The target is a MoaD/ThiS family protein from a Chloroflexota bacterium; the sequence shown may be one domain of it.

Target sequence: MAKVFVPALMRKLSNEEPVVDIPGKTLREVVNNLDDAYPGMKDLIIENGRVRPGLALAVDGVMSATGLMAKVPEDGEVHILPAIGGG
Starting binder sequence: SSDKYYKIYIKTLKVLKKMFKSNRKDDKRARNFIKFAVKNLVEDLDYDRKVLSKPQIKDFKSKAKALLKKLQ

Here is the predicted structure of the unmutated complex.
């Protein structure tokens, strides 16, 4: 399973868990399975079939160049990284 | 425990450092993204104030500030 690191702004949806174990071989599968476990997560991450603006998904410390098709290793670490410009 | 959350923050900052090191220095969009991601992570400390100690918050802010200086 991948370890998914949930930022504070999404923490209410993960029942306050900062790290959750989610199956999946691609980022799309991981996000879908994350939403199955914690309803509402997909809507915070995906807009119009793509990762929402101001958000990035990193797999083992590398930003996804192929978006949601990026492969996730069995013991991979997925970071959900908000970078909302403000100010 | 408070060590769990602190380790998560430190690990996340290390991820952002790795992203900085693996991007081209002339990639302003990637650099700005990482800068705002570090700032957003520092803001998350307010959310986790109850599960982090004051020394852990201070130490993390110091480390984050050092990375932000490199991103300028």
């Amino acid at each position: 399973m991948a370890k998914v690191f949930v930022p504070a702004l999404m923490r209410k949806l993960s029942n306050e868990e900062p790290v959750v174990d989610i199956p999946g071989k691609t980022l799309r599968e991981v996000v879908n399975n994350l939403d199955d476990a914690y309803p509402g997560m997909k809507d915070l991450i995906i807009e119009n079939g793509r990762v929402r603006p101001g958000l990035a998904l990193a797999v083992d410390g590398v930003m996804s160049a192929t978006g949601l098709m990026a492969k996730v290793p069995e013991d991979g670490e997925v970071h959900i990284l908000p970078a909302i410009g403000g100010g | 425990s408070s060590d769990k959350y602190y380790k998560i923050y430190i690990k996340t900052l290390k991820v952002l450092k790795k992203m900085f090191k693996s991007n081209r220095k002339d990639d302003k969009r990637a650099r700005n993204f990482i800068k705002f991601a570090v700032k957003n992570l520092v803001e998350d400390l307010d959310y986790d104030r109850k599960v982090l100690s004051k020394p852990q918050i201070k130490d993390f802010k110091s480390k984050a500030k050092a990375l932000l200086k490199k991103l300028q």

Everything below, structures and outcomes alike, is a computational prediction of binding; no assay result is included.

Step 1. What are V15->Y and A37->I, made together in the starting binder, likely to do to binding?

Prediction: Likely diminish it, by a large margin, so the starting design remains the running best. V15, on the binder's helix 1, rests against the target's G61 and H79; A37, on helix 2, only grazes P82 and A83. The pair leaves no dependable placement on the target, so no new contacts can be read. Both side chains grow, and crowding is a plausible cause, but the two effects can't be separated.

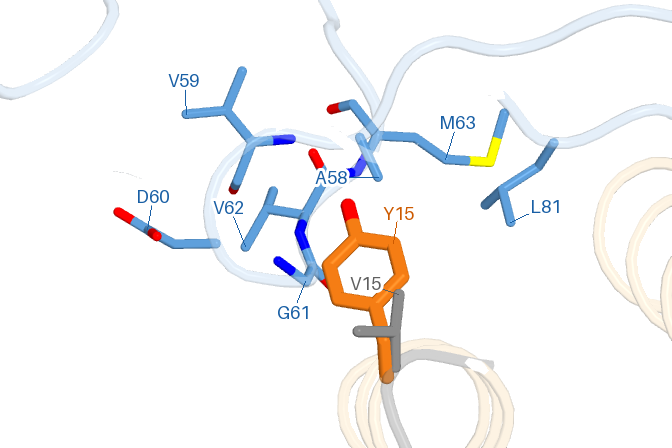
V15->Y laid onto the earlier design's pose, with the old side chain gray, the new one orange and target residues, including G61, M63 and L81, blue. Each close-up shows one of several predicted models, with close polar atoms joined by dashes; some don't hold up in repeat predictions, and the text doesn't count them.

Step 2. Is complex formation with the target favoured or disfavoured by T12->Y with D44->L?

Prediction: Strongly disfavoured; the starting design is kept. On helix 1, T12 touches the target's H79. On helix 2, D44 touches the target's A8 and hydrogen-bonds to its backbone. The altered binder has no reliable modelled pose. Leucine cannot make D44's side-chain hydrogen bond, and tyrosine is much bulkier than threonine; either change could be responsible.

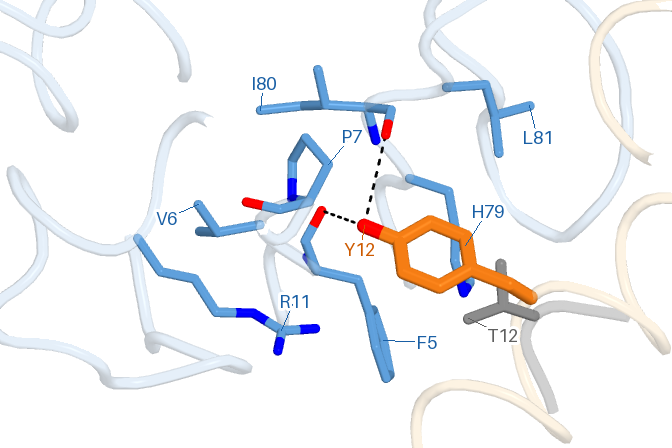
Close-up of T12->Y with target residues including F5, R11, H79 and L81.

Step 3. Explain how K18->M changes binding to the target.

Prediction: It leaves binding about as is, so the running best does not change. K18, on helix 1, lies against the target's G61 and hydrogen-bonds to the backbone of D60. Methionine keeps the G61 contact and loses the hydrogen bond. That bond therefore seems to contribute little here, perhaps because methionine's long, flexible chain still covers the glycine.

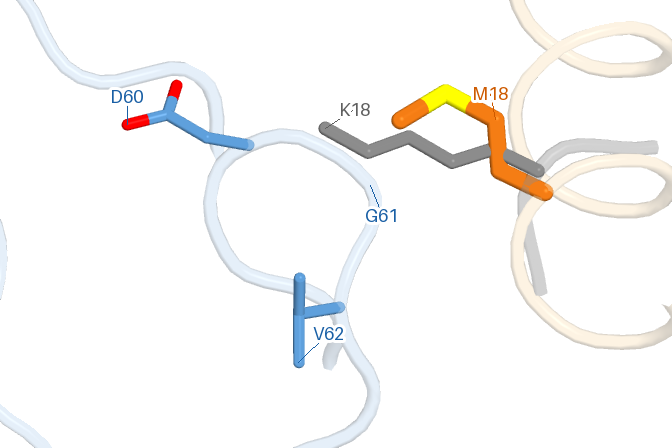
Close-up of K18->M with target residues D60, G61 and V62.

Step 4. Tell me what D48->I does to affinity for the target.

Prediction: Lowers it greatly, and the replacement is dropped. D48, on helix 2, forms a salt bridge with the target's R11. Isoleucine has no charge to offer and merely brushes that arginine. The neighbouring binder residue Y47 also loses its contact with R11 and its hydrogen bond to E16. New contacts from K4 to P18 and from Y5 to the backbone of E16 evidently do not compensate. The likeliest reason is the lost charge pairing.

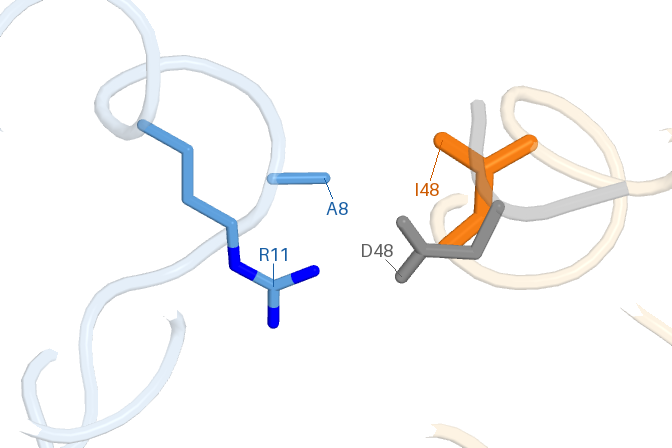
Close-up of D48->I with target residues A8 and R11.

Step 5. What's K11->L likely to do to binding?

Prediction: Likely diminish it, again by a large margin; the starting design stands. K11, on helix 1, lies against the target's F5 and E77 and forms a salt bridge with E77. L11 holds no steady contact with the target, although K4 picks up P18. Leucine is greasy enough for F5 but cannot answer the negative charge of E77, which probably explains the drop.

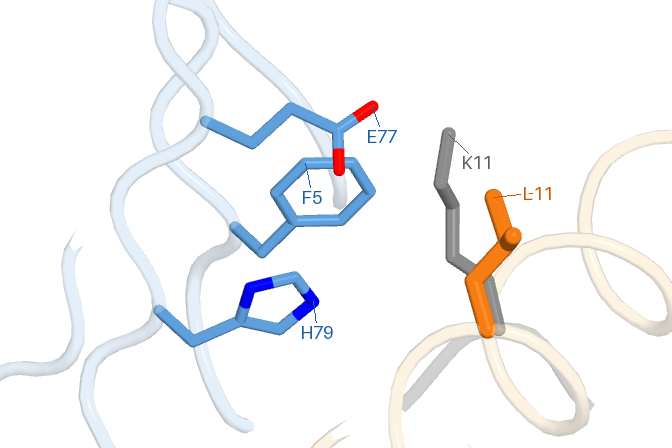
Close-up of K11->L with target residues F5, E77 and H79.

Step 6. Is complex formation with the target favoured or disfavoured by T12->I?

Prediction: Strongly disfavoured, so T12 stays in the running best. This helix 1 threonine sits against the target's H79; isoleucine only skims H79 and L81. Other binder residues lose contacts too: V15 with H79, K18 with the backbone of D60, and N40 with P82. Isoleucine is larger and lacks threonine's hydroxyl, and either difference may unsettle this spot.

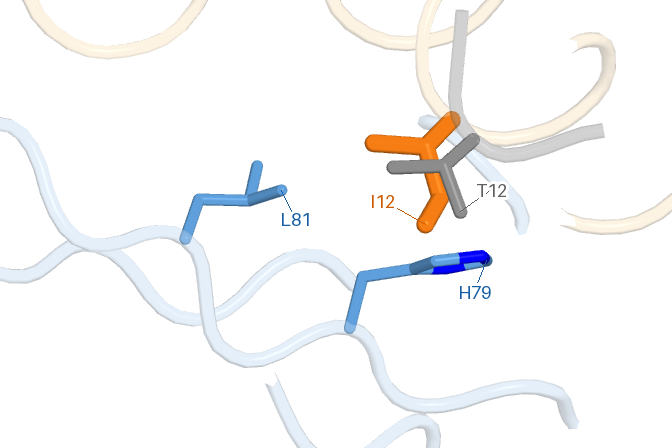
Close-up of T12->I with target residues H79 and L81.

Step 7. Explain how F33->W and F36->S, taken together, change binding to the target.

Prediction: They erode binding, plainly though not drastically, and neither is carried forward. Both residues are on helix 2. F33 nestles among the target's L55, A56, M63 and A83; tryptophan gives up L55 and gains L81. F36 covers A83 and G85, whereas serine keeps only A83. Serine's small, polar side chain offers less greasy surface, a likely part of the loss, but the pair does not show how much belongs to each.

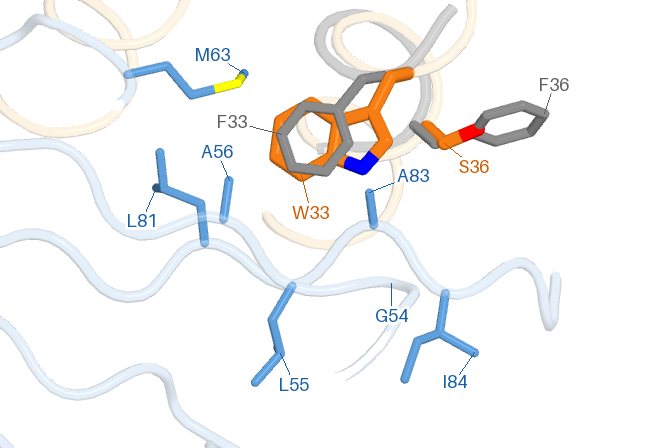
Close-up of F33->W and F36->S with target residues including L55, A56, M63, L81 and A83.

Step 8. Tell me what F33->W with D44->F does to affinity for the target.

Prediction: Lowers it greatly; the starting design is still the running best. F33 fills the greasy patch described in the previous step, and D44 hydrogen-bonds to the backbone of the target's A8. With both replaced, the model finds no trustworthy pose. Phenylalanine cannot form D44's hydrogen bond, which may matter, but the blame cannot be divided between the two.

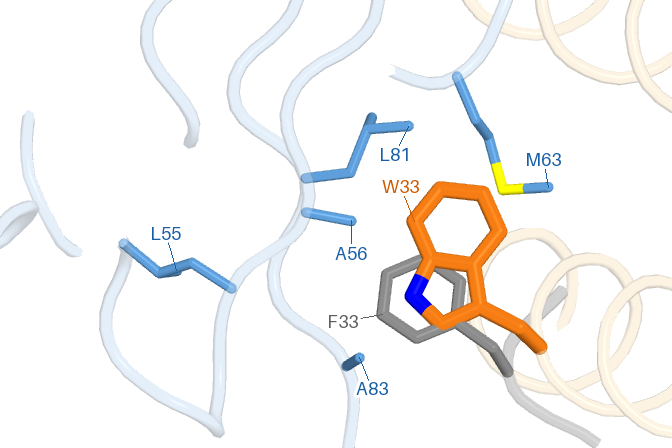
Close-up of F33->W with target residues L55, A56, M63, L81 and A83.

Step 9. What are Y5->V and L16->P likely to do to binding?

Prediction: Likely diminish it, by a large margin, leaving the running best untouched. Both positions are on helix 1: Y5 lies against the target's P18, and L16 against its L81. The changed binder is not placed with any confidence. Proline is a poor fit inside a helix, so it may disturb helix 1 itself, though the loss of the Y5 ring could also contribute.

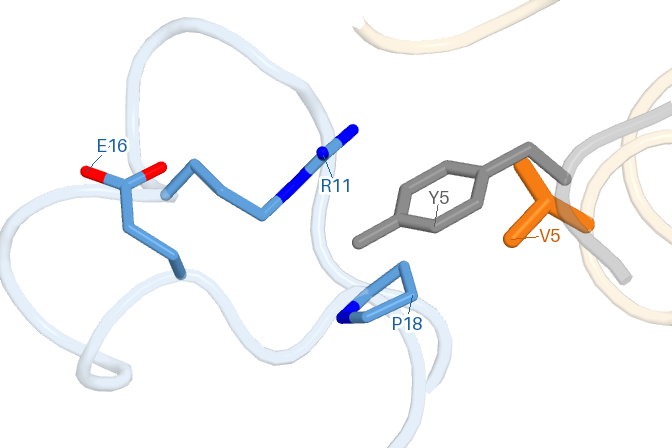
Y5->V laid onto the earlier design's pose, with target residues R11, E16 and P18.

Step 10. Is complex formation with the target favoured or disfavoured by V15->Q with Y47->M?

Prediction: Strongly disfavoured, and both replacements are discarded. V15, on helix 1, touches the target's G61 and H79. Y47, on helix 2, touches A8, R11 and E16, with a hydrogen bond to E16. No dependable pose remains. Methionine cannot replace Y47's hydrogen bond, and glutamine is longer than valine; the result does not say which matters more.

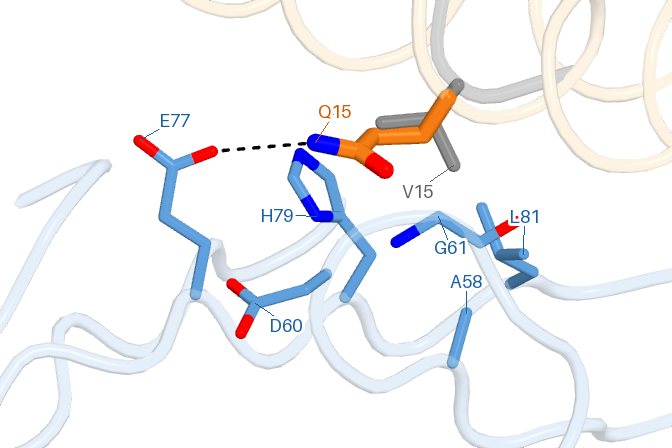
Close-up of V15->Q with target residues including D60, G61, H79 and L81.

Step 11. Explain how K18->Y and A37->L change binding to the target.

Prediction: They erode binding, by a plain margin, so the starting design is retained. Y18 keeps the contact with the target's G61 but not the hydrogen bond to D60's backbone. L37, on helix 2, gains firm contact with L81 and A83. Meanwhile V15 loses both G61 and H79, and L16 loses L81. K4 and Y5 make some new contacts near P18, R11 and E16. The added bulk may be displacing helix 1, but which replacement does so is unclear.

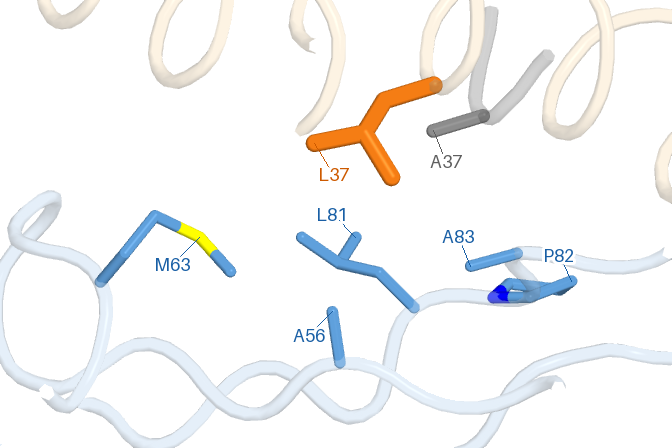
Close-up of A37->L with target residues A56, M63, L81, P82 and A83.

Step 12. Tell me what K4->Y with K11->R does to affinity for the target.

Prediction: Raises it. The binder carrying Y4 and R11 becomes the new running best, and later steps build on it. Both residues are on helix 1. K4 only grazes the target's E17 and P18, while Y4 sits firmly against P18. R11 keeps the salt bridge with E77 and the contact with F5. An aromatic ring suits a proline, and arginine preserves the positive charge, so both changes make sense, but their shares of the gain are unknown.

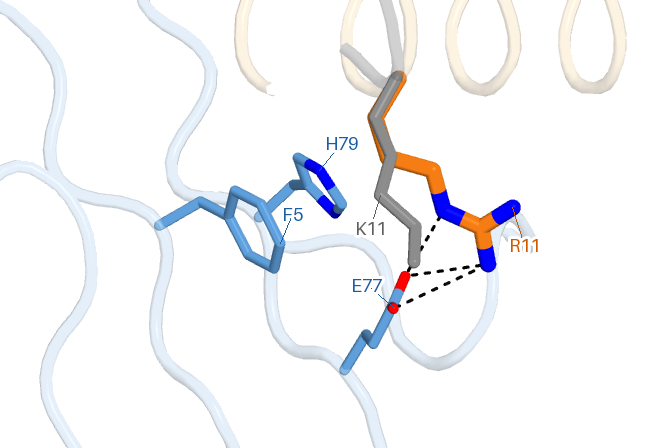
Close-up of K11->R with target residues F5, E77 and H79.

Step 13. What's L16->M likely to do to binding?

Prediction: Likely nothing much; the running best keeps L16. This helix 1 leucine rests on the target's L81, and methionine only grazes it. Both side chains are greasy and similar in size, which may be why the weaker contact costs so little.

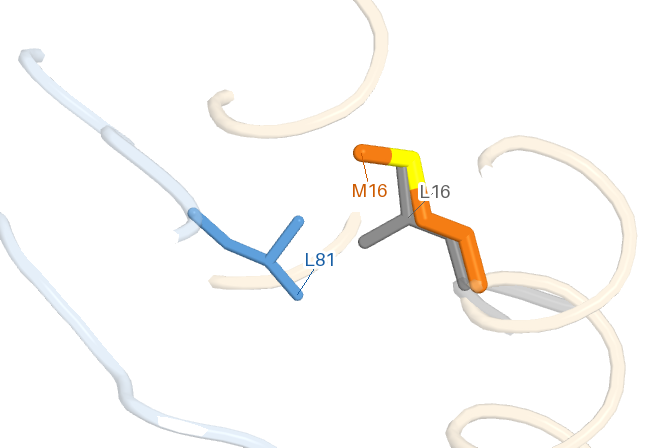
Close-up of L16->M with target residue L81.

Step 14. Is complex formation with the target favoured or disfavoured by I8->V?

Prediction: Neither; formation is about as likely as before, and I8 stays. On helix 1, I8 touches the target's F5, P18 and V19, and valine touches the same three. Y5 also gains a hydrogen bond to the backbone of E16, with no visible benefit. Valine is just slightly smaller and equally greasy, which fits the even result.

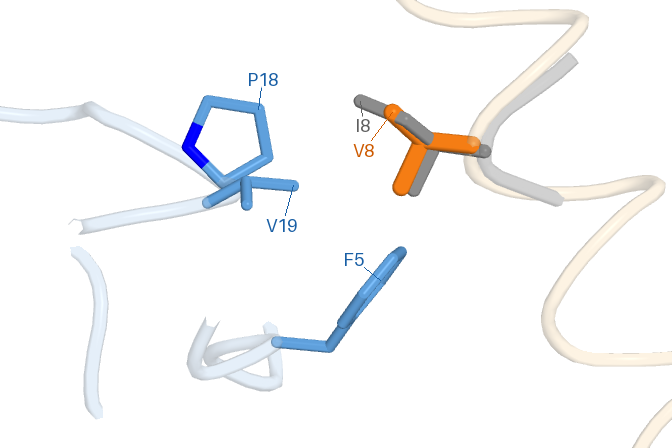
Close-up of I8->V with target residues F5, P18 and V19.

Step 15. Explain how K18->Q and D48->L change binding to the target.

Prediction: They erode binding badly, and the running best is unchanged. Q18 still touches the target's G61 but loses the hydrogen bond to D60's backbone. L48, on helix 2, has no steady contact where D48 made its salt bridge with the target's R11. N40 also loses P82, and D44 its hydrogen bond to A8's backbone. The missing negative charge at 48 is the likelier culprit, since D48->I fails alone and K18->M does not.

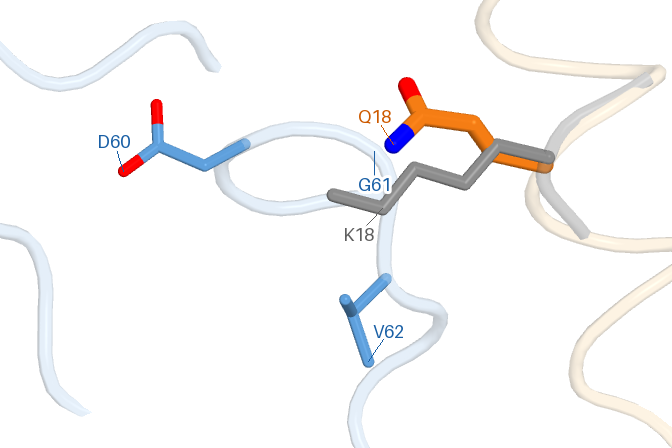
Close-up of K18->Q with target residues D60, G61 and V62.

Step 16. Tell me what T12->S with F33->V does to affinity for the target.

Prediction: Lowers it greatly, so neither replacement is kept. S12 only skims the target's F5 and H79. V33 holds on to M63 but gives up L55, A56 and A83. Elsewhere L16 loses L81 and N40 loses A83, while F36 gains I84 and N40 gains a hydrogen bond to P82's backbone. Both new side chains are smaller, so underfilled space is a reasonable inference, without saying which gap counts more.

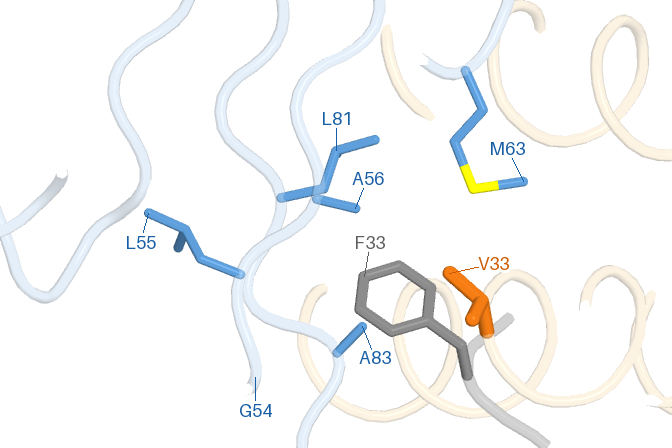
Close-up of F33->V with target residues including L55, A56, M63, L81 and A83.

Step 17. What are F33->Y and F36->Y likely to do to binding?

Prediction: Likely nothing much; the running best keeps both phenylalanines. Y33 retains all four of F33's contacts, with the target's L55, A56, M63 and A83, and adds hydrogen bonds to the backbones of A56 and L81. Y36 still covers A83 and G85. Keeping the aromatic rings probably preserves the fit; the contacts do not explain why the extra hydrogen bonds bring no gain.

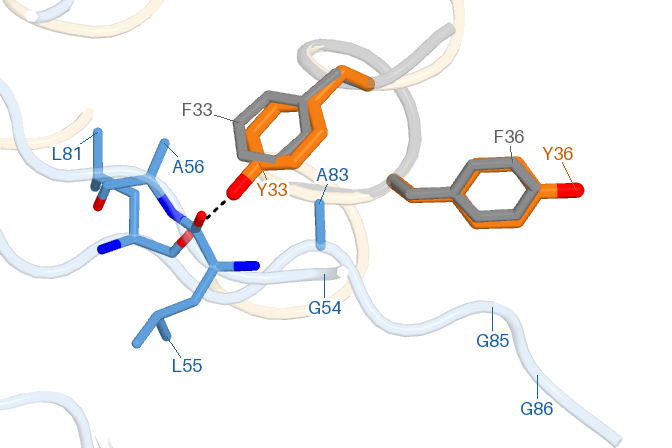
Close-up of F33->Y and F36->Y with target residues including L55, A56, L81, A83 and G85.

Step 18. Is complex formation with the target favoured or disfavoured by R11->M with N40->A, both in the binder?

Prediction: Strongly disfavoured; the running best stays put. The binder's R11 pairs with the target's E77 and touches F5. N40, on helix 2, touches P82 and A83 and hydrogen-bonds to I84's backbone. With both changed, no reliable pose is found. Methionine lacks the charge and alanine the hydrogen-bonding group, so both losses are plausible causes.

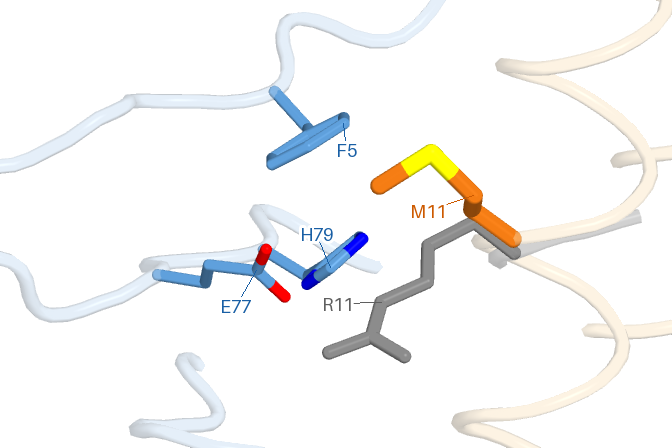
Close-up of R11->M with target residues F5, E77 and H79.

Step 19. Explain how V15->T changes binding to the target.

Prediction: It boosts binding, and T15 enters the running best. On helix 1, V15 touches the target's G61 and H79; threonine keeps H79 and loses G61. The contacts alone therefore don't explain the gain. Threonine is close to valine in size but carries a hydroxyl, which may suit the surroundings of a histidine better.

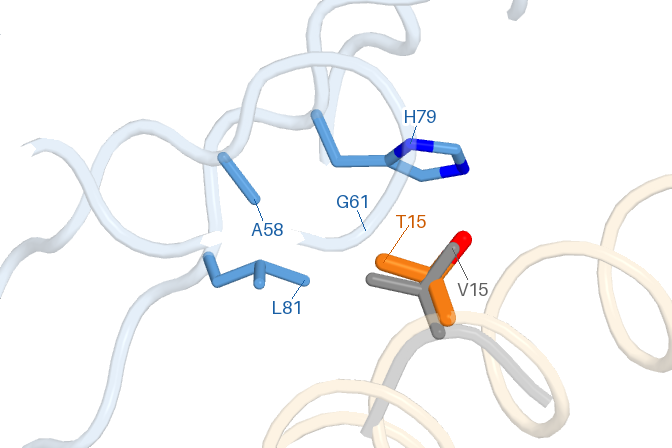
Close-up of V15->T with target residues A58, G61, H79 and L81.

The overall best design is the starting binder with K4->Y, K11->R and V15->T, and it is predicted to bind better than the start.

Final binder sequence: SSDYYYKIYIRTLKTLKKMFKSNRKDDKRARNFIKFAVKNLVEDLDYDRKVLSKPQIKDFKSKAKALLKKLQ

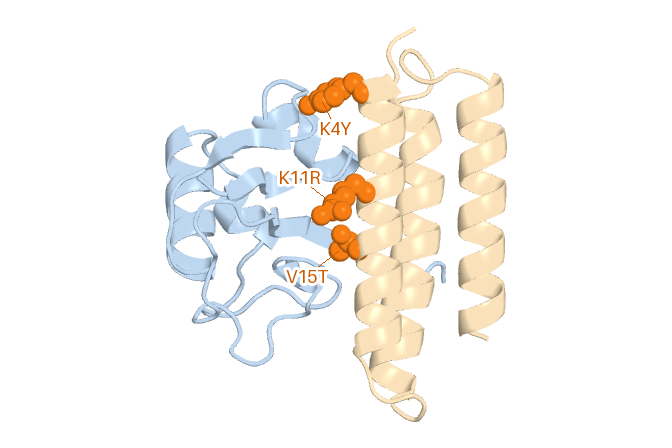
The whole final complex, with the target pale blue, the binder pale orange and the side chains that differ from the start shown as orange spheres.

What does this target want from a binder? On helix 1, the predictions favor a positive charge at position 11, facing the target's E77: lysine and arginine both serve, while leucine alone costs a great deal. Position 12 favors threonine against H79; isoleucine fails alone, and tyrosine and serine fail in pairs. Position 15 favors a small side chain, with threonine ahead of valine; the larger tyrosine and glutamine appear only in failed pairs. Positions 8 and 16 want greasy side chains and tolerate I8->V and L16->M, but proline at 16 looks risky. Tyrosine at 4 is promising beside P18, though it was tried only with K11->R. At 18, the hydrogen bond to D60 seems dispensable, since methionine does about as well as lysine.

On helix 2, the predictions favor a negative charge at 48 for the target's R11, and isoleucine there is costly by itself. Positions 33 and 36 favor phenylalanine or tyrosine against the greasy patch around L55, A56 and A83; tryptophan or valine at 33 and serine at 36 appear only in losing pairs. D44, N40 and Y47 supply hydrogen bonds to A8, I84 and E16. Keeping them is the cautious choice, although each was replaced only alongside another residue. Above all, avoid trading the charges at 11 and 48 for greasy side chains, and be wary of adding bulk where the helices lie close to the target.